# Side-chain replacements in a minibinder against NusG

The target is the transcription termination/antitermination protein NusG.

Target sequence: MSEAHWYVVHTYSGYENKVKVDIEKTIENRNLQDQILEVSVPLESVIELKNGVEKKADKKMFPGYVLIHMIMNDDTWYVVRNTRGVTGFVGPGSKPVPLTEDEMASLGFRNEEVIVDFEVGDTVVVISGAWKDTVGAIKSINEGKKSITINVEMFGRETPVELNFNEIKKM

Starting binder sequence: NAYERIRRRFIALMESDSDDLEAIIDELFDLEQELGDAEYFGGLSEEEKEAYNALFSEITAFVYELMDRLQ

Predicted complex (target, then binder):
């Protein structure tokens, strides 16, 4: 039984999003959803505070690269390799080699886990907003809403406060 | 054969006097797709695949050179 792995695909600079869209169209047109599971152009979110206003900016983590979660065979190889703007799979001798856990860690590709590496019980500090400089332990995490709840002590009572991931920093 | 036809066209594109670098890049992309078609449909030996992949790498390097000149 073939298993899907993450592969690194090199593109010409600036073609990353076009390659992603084109591969996704081919997946739909050829009904390959069970074989090519995800095409990712990993972004890192940078939060800038300018004049007291948050400004979110997304930057490509790996310019010139697209990550693909796929079952490797001749058909899926052809779909990816023949996409306009793709220069090839990353691997020795032109052969696609799946990412290992060490390679993913070295590239910083654990974007779902990095973004939500908070755990209940972790101590965080609020770095922006009305609750800035408040320290508290995470009571709950809502990954879909990208928020956490901490308890803030007010007048001897714990009061739950909901904060976005970008308003806190793990201590 | 397909390899020789593609290589001959690639050399012609490398030696072109045209100022239309974008048109040359488009033709180079077409050659890259022809190489992939040959590898997928063509029943190639491992030696043939190595030659096709080497040619693909040469074409890719030239596309990068042209993209740098466009900037």
């Amino acid at each position: 039984m073939s298993e899907a792995h993450w592969y690194v695909v090199h593109t010409y600079s600036g073609y990353e999003n076009k390659v992603k869209v084109d591969i996704e169209k081919t997946i739909e047109n050829r009904n390959l959803q069970d074989q090519i599971l995800e095409v990712s152009v990993p972004l890192e979110s940078v939060i800038e505070l300018k004049n007291g206003v948050e400004k979110k900016a997304d930057k490509k983590m790996f310019p010139g690269y697209v990550l693909i979660h796929m079952i490797m065979n001749d058909d899926t190889w052809y779909v990816v390799r023949n996409t306009r703007g793709v220069t090839g799979f990353v691997g020795p001798g032109s052969k696609p080699v799946p990412l290992t856990e060490d390679e993913m860690a070295s590239l910083g590709f654990r974007n779902e886990e990095v973004i939500v590496d908070f755990e209940v019980g972790d101590t965080v500090v609020v770095i922006s907003g009305a609750w800035k400089d408040t320290v508290g332990a995470i009571k709950s995490i809502n990954e879909g809403k990208k928020s956490i709840t901490i308890n803030v002590e007010m007048f001897g009572r714990e009061t739950p406060v909901e904060l976005n991931f970008n308003e806190i920093k793990k201590m | 054969n397909a390899y020789e036809r593609i290589r001959r066209r690639f050399i012609a594109l490398m030696e072109s006097d045209s100022d239309d670098l974008e048109a040359i890049i488009d033709e180079l992309f077409d050659l890259e797709q022809e190489l992939g078609d040959a590898e997928y449909f063509g029943g190639l030996s491992e030696e043939e695949k190595e030659a096709y992949n080497a040619l693909f790498s040469e074409i890719t390097a030239f596309v990068y050179e042209l993209m740098d000149r466009l900037q």

All structures and effects on binding described here are inferred by computation, not observed in experiments.

## Trial 1: G36->T and F56->W

The binder receives G36->T in helix 2 and F56->W in helix 3. The predicted effect is negative, so the starting design remains the parent sequence. Glycine hardly reaches the target, whereas threonine rests against NusG W77, Y78 and R81. Tryptophan keeps phenylalanine's contacts with target R81 and T87 and adds a hydrogen bond to the T87 backbone. However, binder Q33 and D37 lose their original hydrogen bonds to target N82, with Q33 forming a different one. This trial alone cannot assign blame to either replacement.

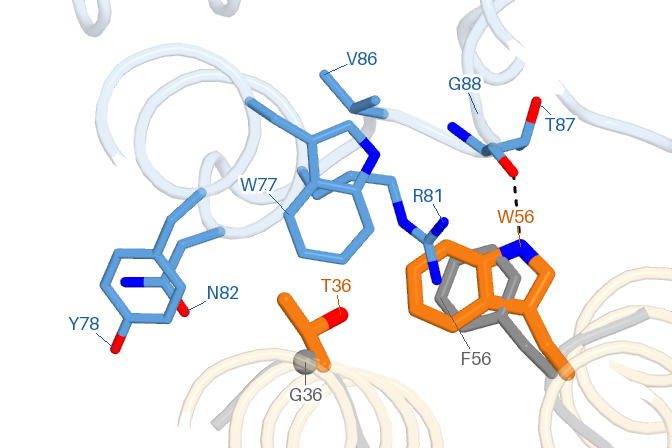
G36->T and F56->W near target W77, Y78, R81, N82 and T87, with old side chains gray, new ones orange and target residues blue. Each close-up shows one of several predicted models, with close polar atoms joined by dashes; the text counts only contacts that most of the models share.

## Trial 2: F29->L and F56->Y

Pairing F29->L in helix 2 with F56->Y has a roughly neutral predicted effect, and the parent sequence stays. Leucine covers the same target residues as phenylalanine: Y12, Y15 and R84. Tyrosine trades packing against target R81 and T87 for a hydrogen bond to the V86 backbone. Gains and losses may cancel.

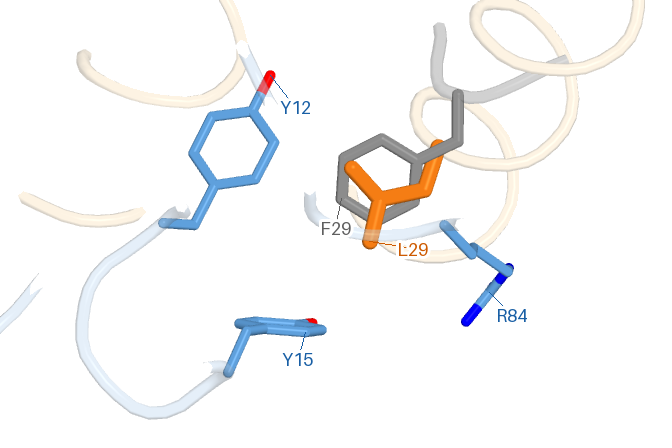
F29->L beside target Y12, Y15 and R84.

## Trial 3: Y40->V

Y40->V, in helix 2, is predicted to destabilize the complex and is dropped. Tyrosine lies against target D74, D75 and Y78 and hydrogen-bonds to D75. Valine meets target W77 and Y78 but neither aspartate, suggesting that tyrosine's reach and hydroxyl group are useful here.

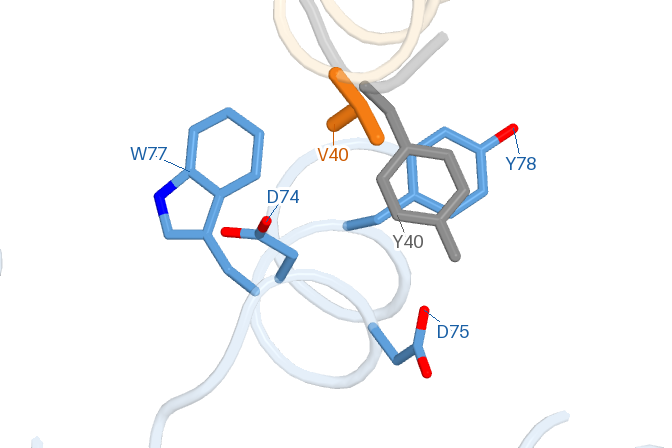
Y40->V among target D74, D75, W77 and Y78.

## Trial 4: T60->W

For T60->W, in helix 3, the predicted effect is strongly negative, and threonine stays. Both side chains contact target Y12 and T87, and tryptophan also reaches H10. Despite the added contact, the indole is probably too bulky for this site.

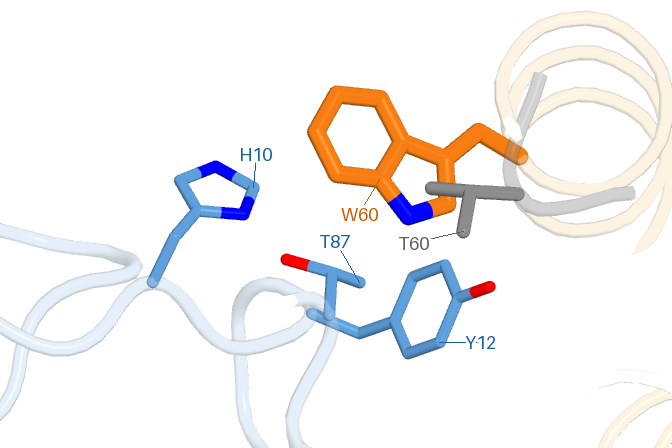
T60->W with target H10, Y12 and T87.

## Trial 5: D37->K and T60->V

Together, D37->K in helix 2 and T60->V are predicted to stabilize the complex, and both enter the parent sequence. Lysine gives up aspartate's hydrogen bonds to target Y78 and N82 and instead lies against Y78. Valine preserves threonine's contacts with target Y12 and T87 while exchanging a hydroxyl for a methyl, which may better suit the aromatic ring. Either replacement could account for the gain.

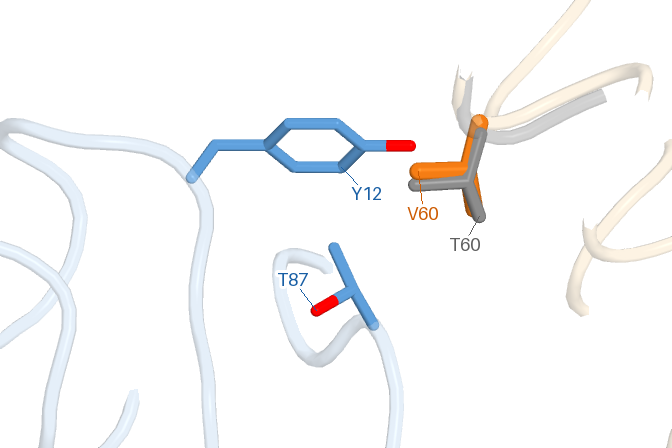
T60->V beside target Y12 and T87.

## Trial 6: E39->L and F56->M

Combining E39->L in helix 2 with F56->M has a strongly negative predicted effect, and neither is kept. In the parent sequence, glutamate contacts target W77, and phenylalanine contacts R81 and T87. The variant loses a charge and a rigid ring, but it cannot be placed reliably on NusG, so contacts cannot explain the result.

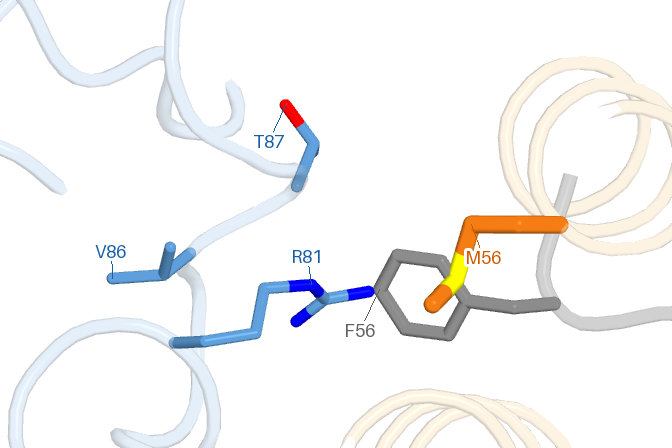
F56->M near target R81, V86 and T87.

## Trial 7: V63->F

The helix 3 replacement V63->F is predicted to destabilize the complex greatly and is discarded. Valine touches target Y12; phenylalanine reaches Y15 as well, but the binder shifts. Although new contacts form, binder D26 and D30 lose their hydrogen bond and salt bridge to target R84, and binder E32 loses its hydrogen bond to target Y12. The ring seems to fit only by displacing the binder.

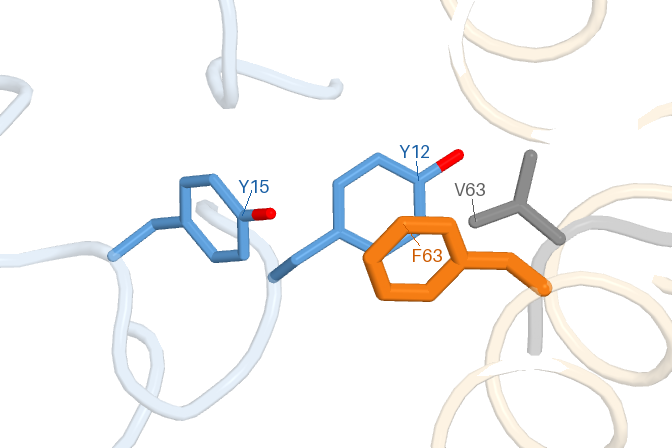
V63->F next to target Y12 and Y15.

## Trial 8: G36->T

Made alone, G36->T has a positive predicted effect and joins the parent sequence. Threonine nestles against target W77, Y78, R81 and N82, a surface that glycine only grazes. Filling this space, perhaps with a steadier helix, appears to outweigh the loss of backbone hydrogen bonds from binder E32 and Q33 to target R81 and N82. This casts suspicion on F56->W in trial 1, although the parent sequence has since changed.

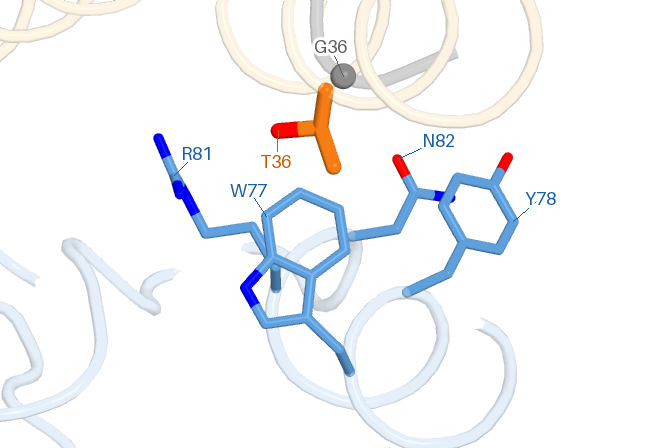
G36->T among target W77, Y78, R81 and N82.

## Trial 9: L35->I

L35->I, in helix 2, is predicted to stabilize the complex and is carried forward. Leucine has no consistent target contact, and isoleucine only brushes NusG R81, so the benefit is probably indirect. Binder T36 gains a hydrogen bond to that arginine, and binder E39 leaves target W77 to form a salt bridge with R81.

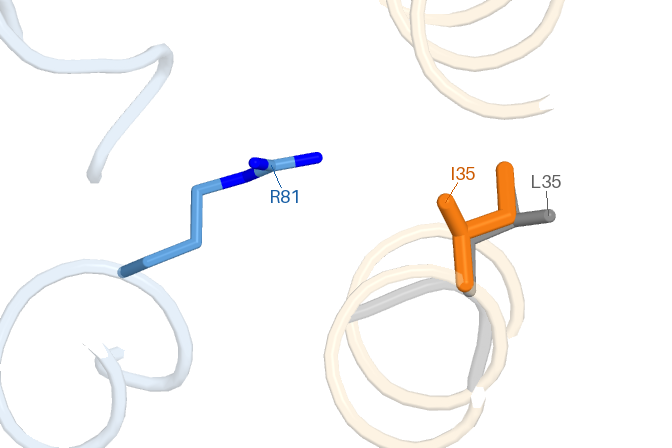
L35->I near target R81.

## Trial 10: Q33->N and F56->T

With Q33->N in helix 2 and F56->T, the predicted effect is strongly negative, and the parent sequence stands. Glutamine contacts and hydrogen-bonds to both target N82 and R84, while the shorter asparagine scarcely reaches R81 and N82. Threonine loses phenylalanine's contact with target R81 and only skims T87. Both replacements plausibly leave gaps, though their effects cannot be separated.

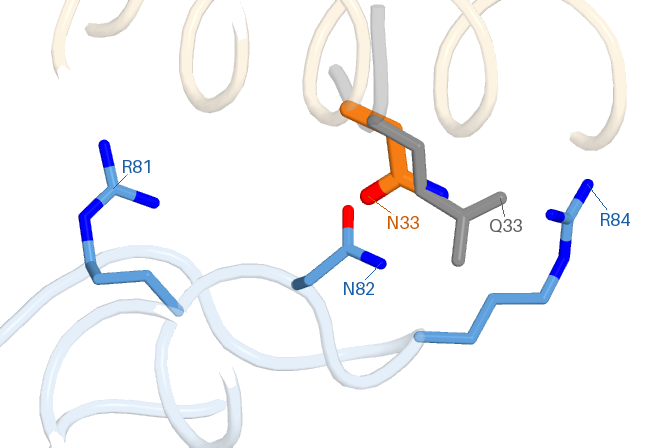
Q33->N with target R81, N82 and R84.

## Trial 11: E39->D and F56->Y

E39->D and F56->Y are jointly predicted to destabilize the complex and are set aside. Aspartate touches target W77 instead of forming glutamate's salt bridge with R81, and binder T36 also loses its hydrogen bond to that arginine. Tyrosine retains packing against target R81 and T87 and adds hydrogen bonds to the V86 and T87 backbone. Since it belongs to a neutral pair in trial 2, the shortened acid is the likelier cause, though it is not tested alone.

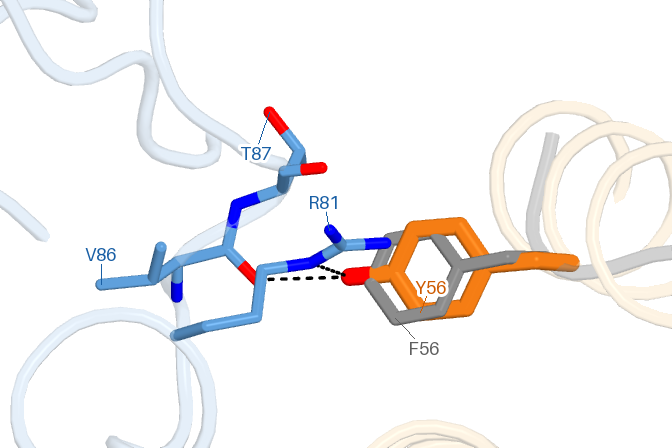
F56->Y beside target R81, V86 and T87.

## Trial 12: D30->E

D30->E, in helix 2, leaves predicted stability about unchanged and is not adopted. Either acid forms a salt bridge with target R84, although with glutamate, binder Q33 loses its contacts with that arginine. Charge may matter more than length here.

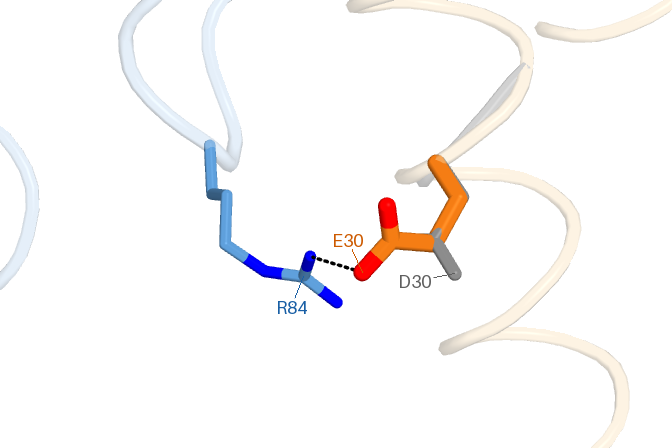
D30->E next to target R84.

## Trial 13: F56->W

On its own, F56->W has a negative predicted effect, so phenylalanine stays. Tryptophan again keeps the packing against target R81 and T87 and adds a hydrogen bond to the T87 backbone. These contacts do not explain the loss; the larger ring may simply fit less comfortably.

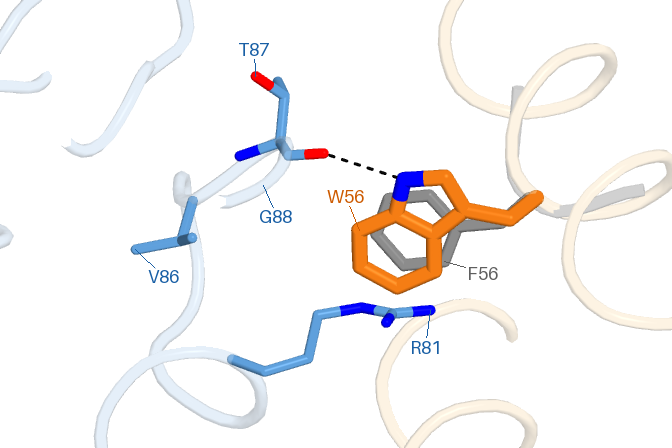
F56->W among target R81, V86, T87 and G88.

## Trial 14: V60->W

V60->W is predicted to destabilize the complex severely and is rejected. Valine sits against target Y12 and T87, whereas the variant has no dependable binding arrangement. Read alongside trial 4, this suggests limited room at position 60.

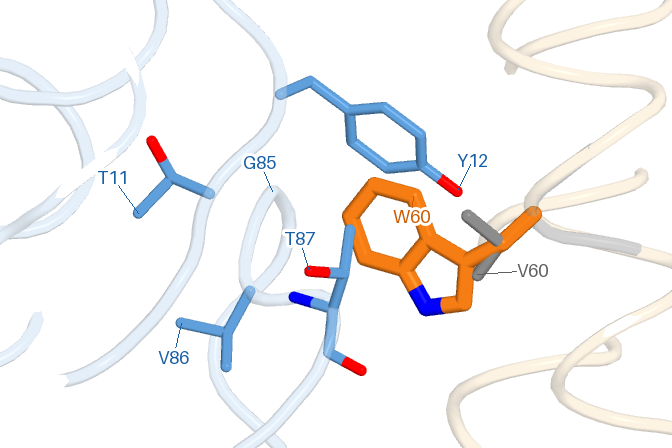
V60->W overlaid on the parent sequence's pose, with target T11, Y12, G85, V86 and T87.

## Trial 15: D30->N and V63->P

The predicted effect of D30->N with V63->P is strongly negative, and neither is retained. The variant's placement is too uncertain to define new contacts. Asparagine lacks the charge for aspartate's salt bridge with target R84, and proline may distort helix 3 where valine meets target Y12. Either or both could be responsible.

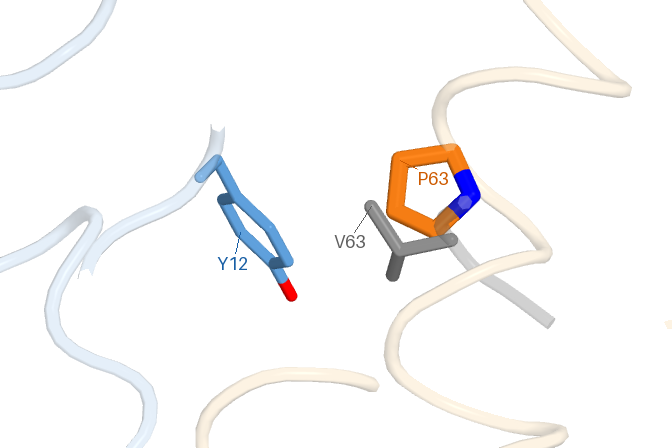
V63->P near target Y12.

## The resulting design and what NusG favors

The best design carries L35->I, G36->T, D37->K and T60->V. Relative to the start, their combined predicted effect is strongly positive, and the interface is modelled with confidence.

Final binder sequence: NAYERIRRRFIALMESDSDDLEAIIDELFDLEQEITKAEYFGGLSEEEKEAYNALFSEIVAFVYELMDRLQ

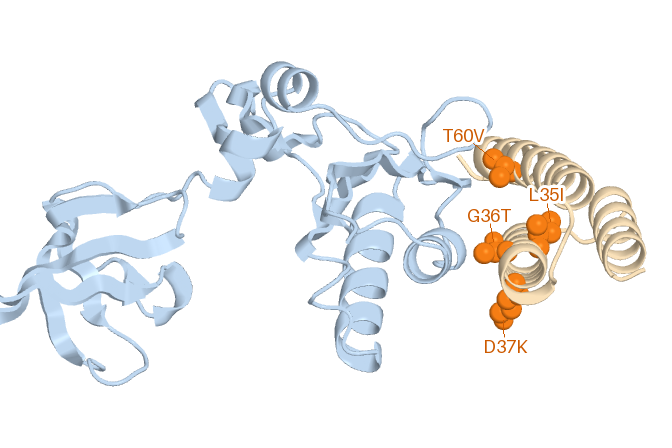
The final complex, with NusG pale blue, the binder pale orange and side chains that differ from the start as orange spheres.

Along binder helix 2, the predictions favor polar partners for two target arginines. D26, Q33 and an acid at position 30 engage target R84. Threonine at 36 and glutamate at 39 engage target R81, apparently helped by isoleucine at 35. Tyrosine is preferred over valine at 40, where it reaches target D74 and D75. Lysine at 37 lies against target Y78, though its support comes only from a paired trial.

Around target Y12, the predictions favor close packing. Binder F29, Y64 and M67 contact it and binder E32 supplies a hydrogen bond, while positions 60 and 63 suit compact side chains such as valine. At binder position 56, facing target R81 and T87, no tested variant improves on phenylalanine.

The predictions disfavor large aromatics at 60 and 63 and tryptophan at 56, even where these add contacts. Paired trials also caution, less decisively, against shortening 33 or 39, removing the ring at 56, neutralizing 30 or 39, and placing proline in helix 3.